The target is the RNA polymerase sigma subunit SigV from Kribbella, or possibly one domain of it. The site lies on its helices, where hydrophobic and aromatic side chains are interspersed with charged ones. All structures and outcomes discussed here are computed, so the effects are plausible predictions that no experiment has verified.

The target sequence is: MKSSAESEYVEFVTHHADRLCRTAYLLCGDWRRAEDATQEALIRLYRVWPRIQRKGGIGAYARKVVVSTTLDALRPRSSREVVGGSAYFTAAADPADPIGLAESRLVIVRALAQLPPRQRACVVLRYFDELSVDETAATLGCRPGTVKSQTTRALDRLRAELAPSELSDFAGHGG

The starting design, a 64-residue minibinder, is: MSFEELIKEAEEDLDELYSKGKISISKITAVIDKLKEKLKDSEDYFAFAILFPGGRFKILFIKR

Computed backbone of the complex, before any changes:
Amino acid sequence: MKSSAESEYVEFVTHHADRLCRTAYLLCGDWRRAEDATQEALIRLYRVWPRIQRKGGIGAYARKVVVSTTLDALRPRSSREVVGGSAYFTAAADPADPIGLAESRLVIVRALAQLPPRQRACVVLRYFDELSVDETAATLGCRPGTVKSQTTRALDRLRAELAPSELSDFAGHGG
Amino acid sequence: MSFEELIKEAEEDLDELYSKGKISISKITAVIDKLKEKLKDSEDYFAFAILFPGGRFKILFIKR
Repeated sequence: MKSSAESEYVEFVTHHADRLCRTAYLLCGDWRRAEDATQEALIRLYRVWPRIQRKGGIGAYARKVVVSTTLDALRPRSSREVVGGSAYFTAAADPADPIGLAESRLVIVRALAQLPPRQRACVVLRYFDELSVDETAATLGCRPGTVKSQTTRALDRLRAELAPSELSDFAGHGG
Repeated sequence: MSFEELIKEAEEDLDELYSKGKISISKITAVIDKLKEKLKDSEDYFAFAILFPGGRFKILFIKR
């Protein structure tokens, strides 16, 4: 009984933790923070796992925790260093992985860093995680109309910062 | 000394911290960081600790 539930949990983590961590990375530009946010979500998931098994929605819950944890770390007090182009995005976009990032990924990460956090979250969830407007709204705890307007603003700003080919790749789920 | 033995030691450390009511995200991160320092190419992997009922931890390495 418990071993069946544990197998489902291990299977979920094995198949999804990479994506959760990548989502956090795109939001904050820092692999260490992304790993910490993902670790936090996995511990919190343990505490609610029995209820989620009855109702479903483990992926949506984990994603919501990862996203909220990551965005909370970007808030004004702890993110005074983030507001206005903190070291996470402008100065040290690639300190932990100087070889592993493709040049196009680095350009996109820098462009995302120019967006306000909510606009950044909308475009990341919509296009990198391929969530619907409604799924994105549920993840962010806001209305679908807010997701639509923030996504449009984000794409407009990305158009101003990216070459047409780079924007086409991003809008087409470029990595 | 083996990779598997290092992981098992780290999992036992986490289990002990949990049984004493001392587990926290910072403690988990520190144990994982210490484990990754002993492993070559650790930057090629994510490492996460997952907790089962009864306070038993498992550390998973997932290729990036």

The binder's first strand, from F46 to F52, lies along target residues that include Y9, V10, V13, C21 and L42. Its second helix faces the target's R32, Q39 and I43, and its second strand runs past V13 and T14. Each round makes one substitution in the template, the best design so far, and is judged against it.

The first round, T29L in the binder's second helix, is predicted to be harmless. Threonine only grazes the target's R32 and D36, whereas leucine rests against D36 and Q39. These polar partners probably offer little reward for added hydrocarbon, and the starting design remains the template.

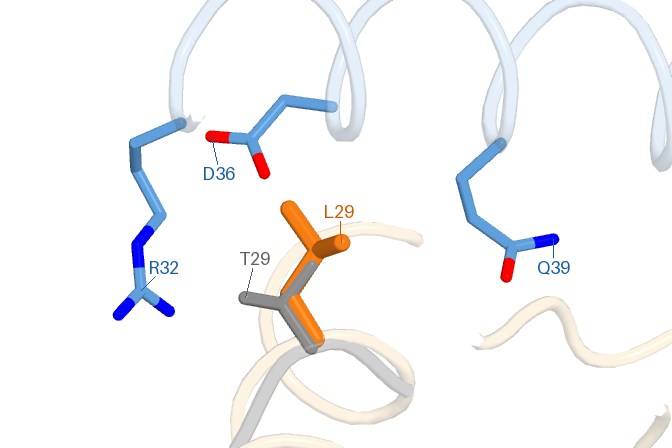
T29L is shown beside R32, D36 and Q39, with the old side chain in gray, the new one in orange and target residues in blue. These views use one predicted model apiece and draw its polar contacts as dashes; the text counts only contacts that most of the models share.

D33Q, on the same helix, underperforms in silico. Aspartate forms a salt bridge with the target's R32, but neutral glutamine finds no stable partner, which suggests that the negative charge is what makes this position useful.

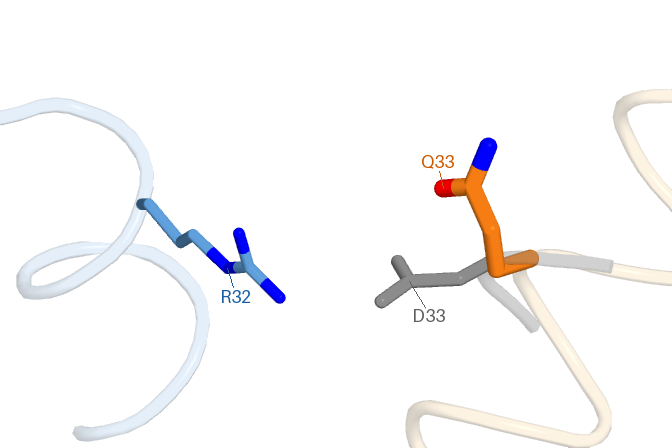
D33Q is shown with the target's R32.

With T29K, the binder is less likely to bind, by the model. Lysine turns threonine's marginal contact into a salt bridge with the target's D36. Elsewhere, backbone hydrogen bonds form, but binder R56 loses its salt bridge to target E6, and both strands give up some packing on the target's V10 or V13. These losses may outweigh the gains.

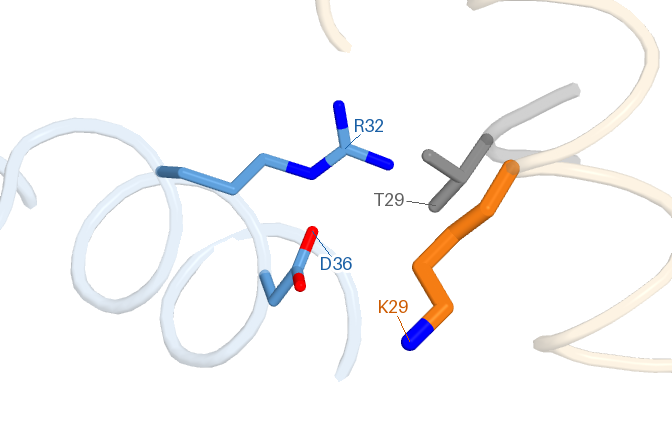
T29K is shown near the target's R32 and D36.

F48I, in the first strand, is predicted to be very harmful. The phenylalanine ring spans the target's A17, C21, E35, T38, Q39 and L42. Isoleucine reaches only T38, Q39 and L42, and the binder shifts. Hydrophobicity alone is evidently insufficient, and the smaller, branched side chain probably leaves this broad pocket underfilled.

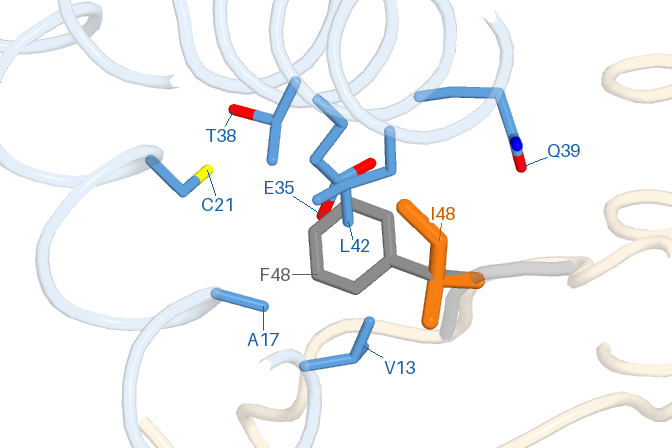
F48I is shown among target residues including A17, C21, T38, Q39 and L42.

R56D, in the second strand, underperforms severely in silico. Arginine pairs with the target's E6, while aspartate holds no lasting contact. The substitution both removes a salt bridge and brings a negative charge toward an acidic residue, which may account for the size of the penalty.

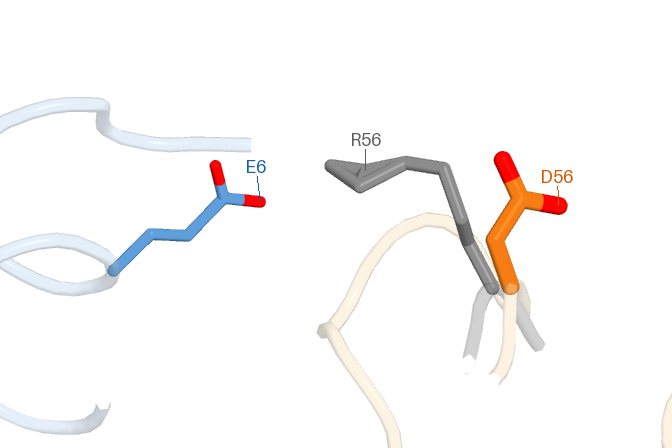
R56D is shown with the target's E6.

F46K leaves the binder about as likely to bind, by the model. Phenylalanine at the start of the first strand touches the target's D18, C21, W31 and E35. Lysine keeps C21 and forms a salt bridge with D18, perhaps compensating for the lost packing. The ring appears dispensable, but the template is unchanged.

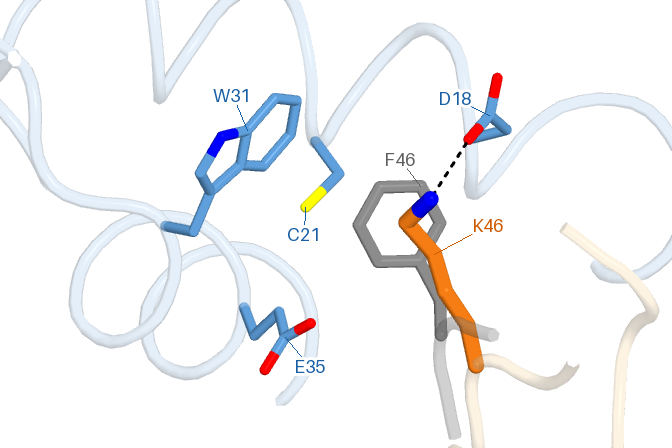
F46K is shown with the target's D18, C21, W31 and E35.

R56T is predicted to be harmful. Short, neutral threonine also fails to replace arginine's salt bridge with the target's E6. Its penalty is milder than that of aspartate, consistent with one cost for losing the positive charge and a further cost for reversing it.

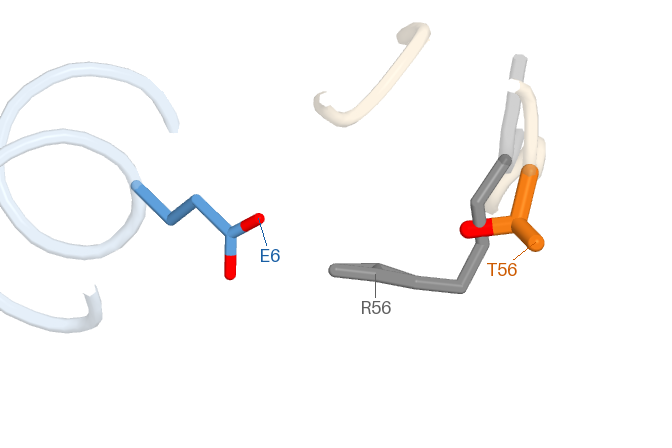
R56T is shown with the target's E6.

The second-helix substitution K36R underperforms the template in silico. Lysine scarcely meets the target's E35, and arginine establishes a salt bridge with it. As with T29K, however, binder R56 parts from target E6 and binder I50 from target V10, so the new ion pair may come at the expense of more useful contacts.

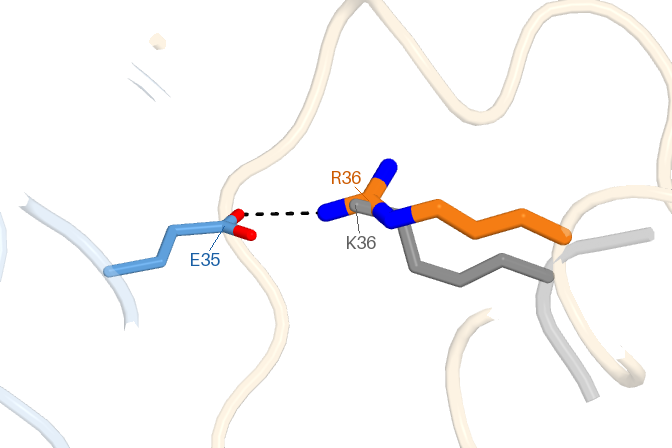
K36R is shown with the target's E35.

F52Q makes binding much less likely, by the model. Phenylalanine at the end of the first strand covers the target's E6, Y9 and V10, whereas glutamine merely brushes E6 and Y46. The salt bridge from binder R56 also disappears. A polar amide seems a poor cover for this largely nonpolar patch.

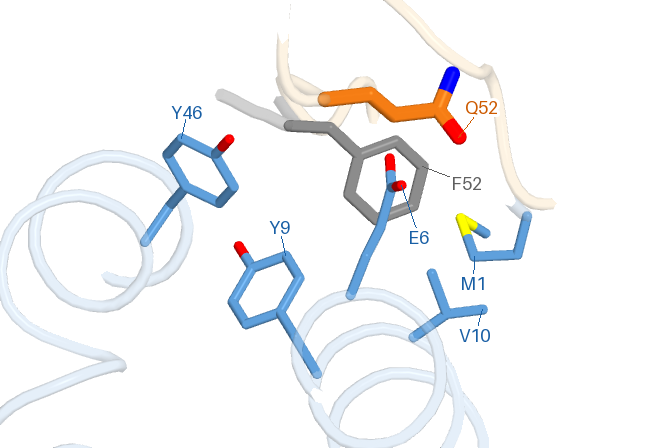
F52Q is shown near target residues including E6, Y9, V10 and Y46.

A large loss in silico follows I28Y, in the second helix. Isoleucine sits against the target's Q39 and I43, and tyrosine retains only Q39. The binder moves, drawing its F48 away from the target's C21 and Q39. The ring is probably too bulky for the space that isoleucine fits.

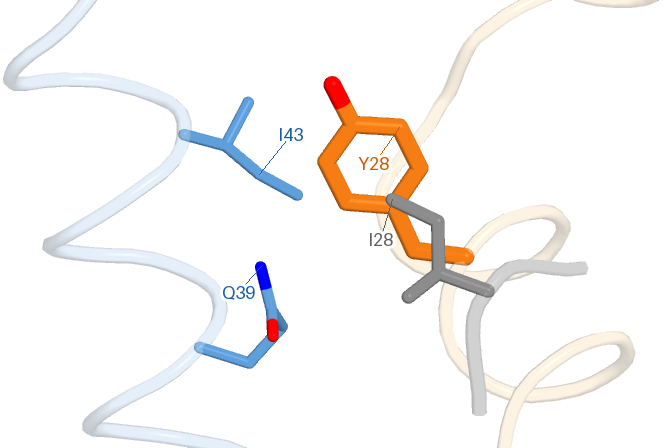
I28Y is shown with the target's Q39 and I43.

F57Y, in the second strand, is predicted to be strongly harmful. Phenylalanine makes only glancing contact with the target's I43, tyrosine makes no consistent contact, and binder R56 again loses target E6. These changes do not fully explain so large an effect, though the added hydroxyl may disturb the binder's own packing.

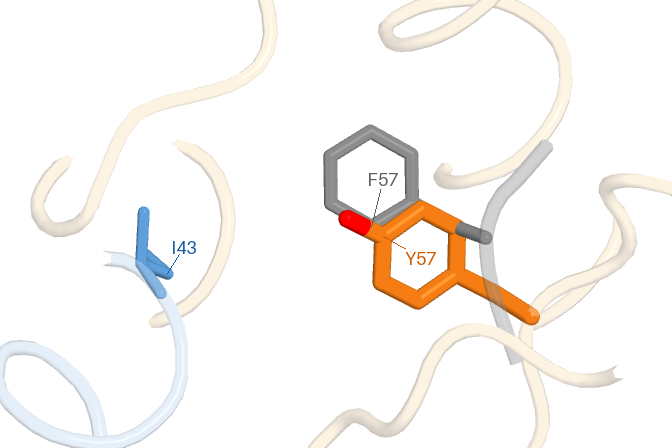
F57Y is shown with the target's I43.

F46M outperforms the template in silico. Methionine preserves phenylalanine's packing on the target's D18, C21 and W31 while releasing E35. Elsewhere, binder T29 gains a hydrogen bond to target D36, and binder L60 reaches target V10. A flexible, nonpolar chain may fit better than the ring while keeping the W31 contact that lysine lacked. This design becomes the template.

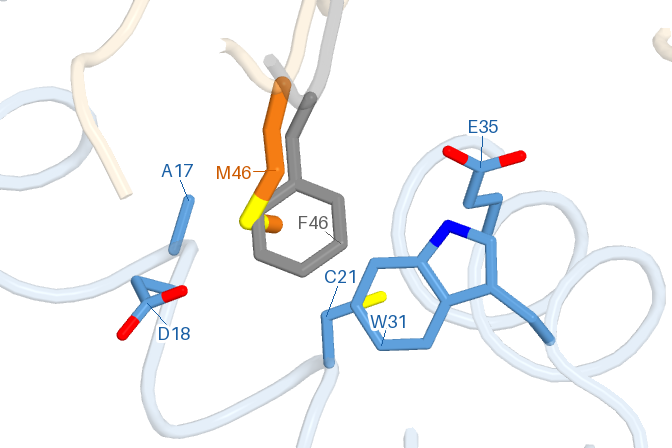
F46M is shown with the target's A17, D18, C21, W31 and E35.

With P53F, the design is far less likely to bind, by the model. Proline, in the loop between the strands, lies against the target's Y46. The phenylalanine variant cannot be placed reliably, so its contacts are unknown. Proline's constrained backbone may be needed to shape the turn.

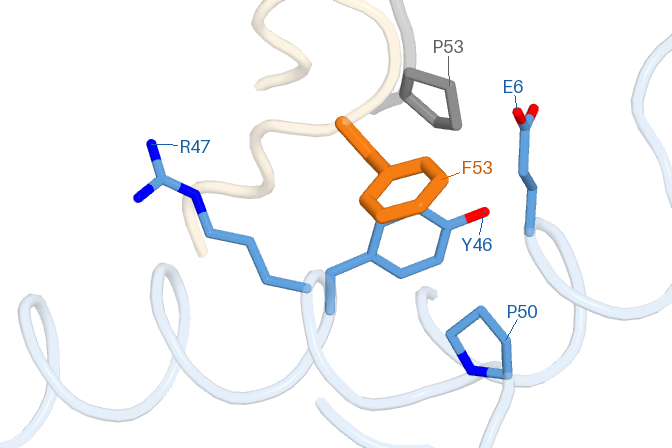
The P53F variant is laid onto the earlier design's pose, near the target's E6, Y46, R47 and P50.

I62K, in the second strand, is predicted to be helpful. Isoleucine contacts the target's V13 and T14, whereas lysine lies against D18. No salt bridge is seen, but a positive side chain plausibly suits this acidic neighbor. Binder M46 also extends to the target's R22 and E35, although some contacts elsewhere lapse. The template now carries both F46M and I62K.

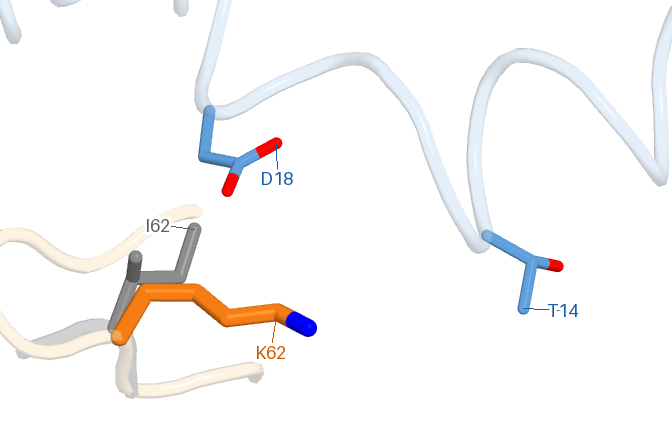
I62K is shown with the target's T14 and D18, the old binder laid onto the new pose.

R64E, at the binder's C-terminus, underperforms by a wide margin in silico. In the template, arginine lies against the target's W31 and pairs with E35, while its backbone hydrogen-bonds to R22 and R105. The model finds no dependable placement for the glutamate variant, possibly because attraction to E35 turns into repulsion.

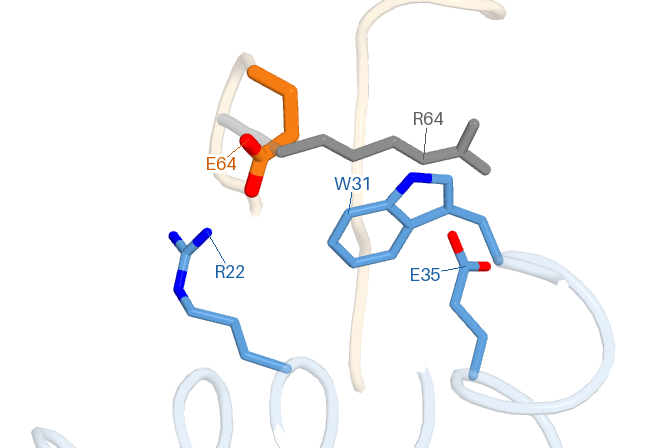
The R64E variant is laid onto the earlier design's pose, beside the target's R22, W31 and E35.

The prediction for I25L, in the second helix, is that it is harmless. Isoleucine touches the target's Q39, E40 and I43, and leucine keeps Q39 and I43. Either aliphatic shape seems adequate here, and the template retains isoleucine.

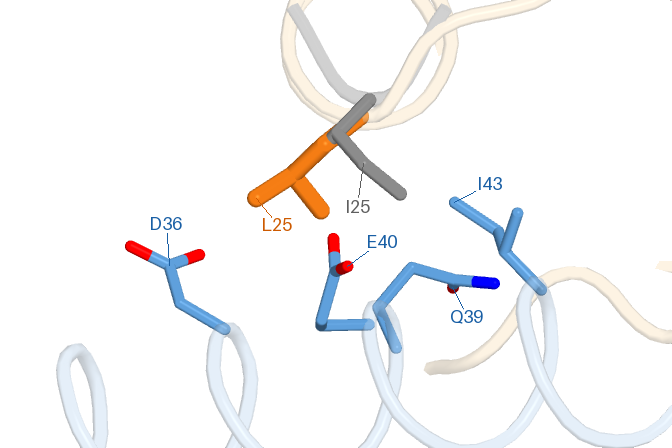
I25L is shown with the target's D36, Q39, E40 and I43.

K63D, at the end of the second strand, is predicted to be very harmful. Both residues hydrogen-bond to the target's R22 through their backbone, yet the binder shifts, separating its M46 from target R22 and its F48 from target D18. The local contact does not explain this, though the reversed charge might act indirectly.

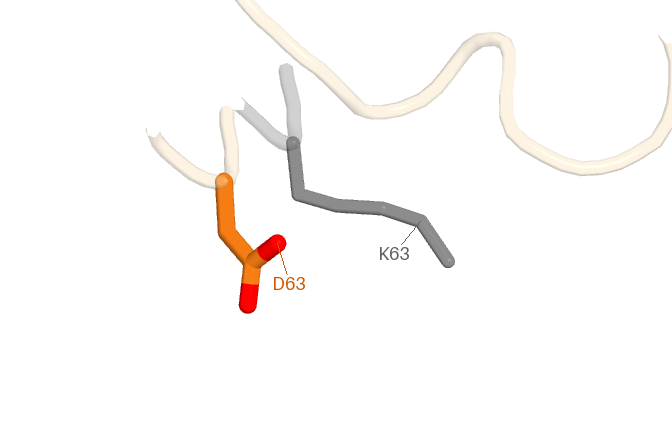
K63D is shown, with no target residue close enough to be drawn.

By the model, I28P makes binding far less likely. Proline loses isoleucine's contacts with the target's Q39 and I43, the binder is displaced, and its L51 and P53 disengage from target Y9. Proline may distort the helix, and, together with the tyrosine result, this suggests a position that depends on a close aliphatic fit.

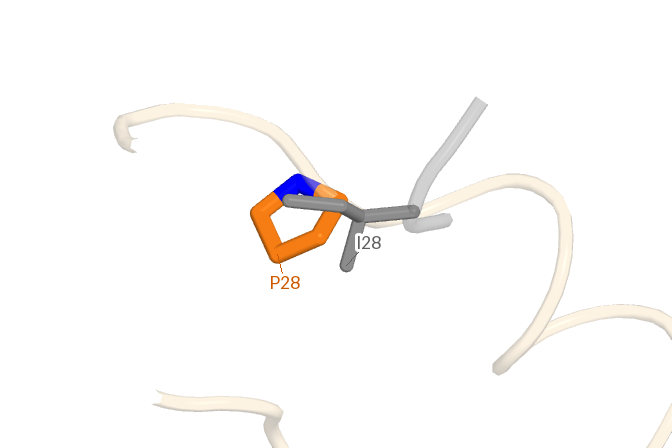
I28P is shown with the old binder laid onto the new pose, and no target residue is close enough to be drawn.

L51Y, in the first strand, underperforms in silico. Both side chains lie against the target's Y46, but the variant lacks leucine's backbone hydrogen bond to target Y9, and binder P53 leaves the target's Y9 and V10. The larger ring may push this end of the strand out of position, and leucine is kept.

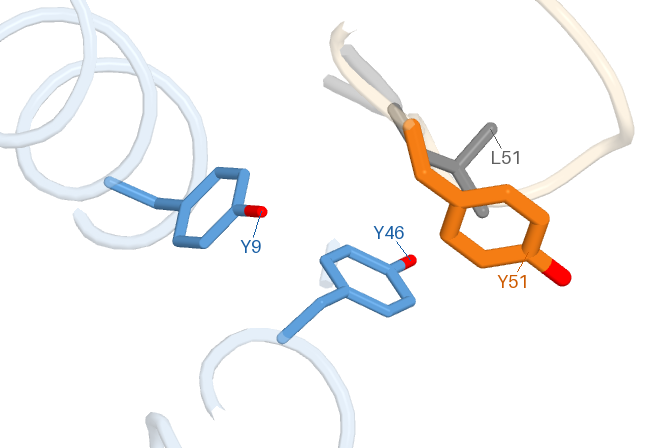
L51Y is shown with the target's Y9 and Y46.

The best design overall combines F46M and I62K. It far outperforms the starting design in silico, and its interface is predicted with confidence.

Its sequence is: MSFEELIKEAEEDLDELYSKGKISISKITAVIDKLKEKLKDSEDYMAFAILFPGGRFKILFKKR

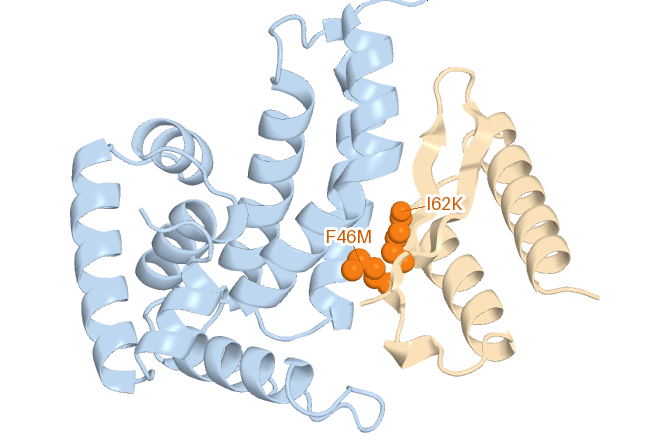
The final complex is shown with the target in pale blue, the binder in pale orange and the side chains that differ from the start as orange spheres.

For this target, the predictions favor a largely nonpolar strand laid along the helices. Binder position 48 suits a broad aromatic ring among the target's A17, C21, T38 and L42, and position 46 a flexible methionine against C21 and W31. Toward the target's Y9 and Y46, the model prefers leucine at binder position 51, phenylalanine at 52 and proline at 53, with phenylalanine also kept at 57. On the binder's helix, isoleucine at 28 and either isoleucine or leucine at 25 cover the target's Q39 and I43.

Around this core, the favored charges complement the target: binder D33 opposite R32, K62 beside D18, and R64 against E35 and W31. Binder R56 is favored on the evidence of the starting design, although neither its salt bridge to target E6 nor the packing of binder F52 persists as a steady contact in the final model. The predictions argue against acidic residues at binder positions 56, 63 and 64, a smaller side chain at 48, tyrosine at 28, 51 or 57, and proline at 28. They also discourage new salt bridges, such as those from 29 or 36, when established contacts are lost in exchange.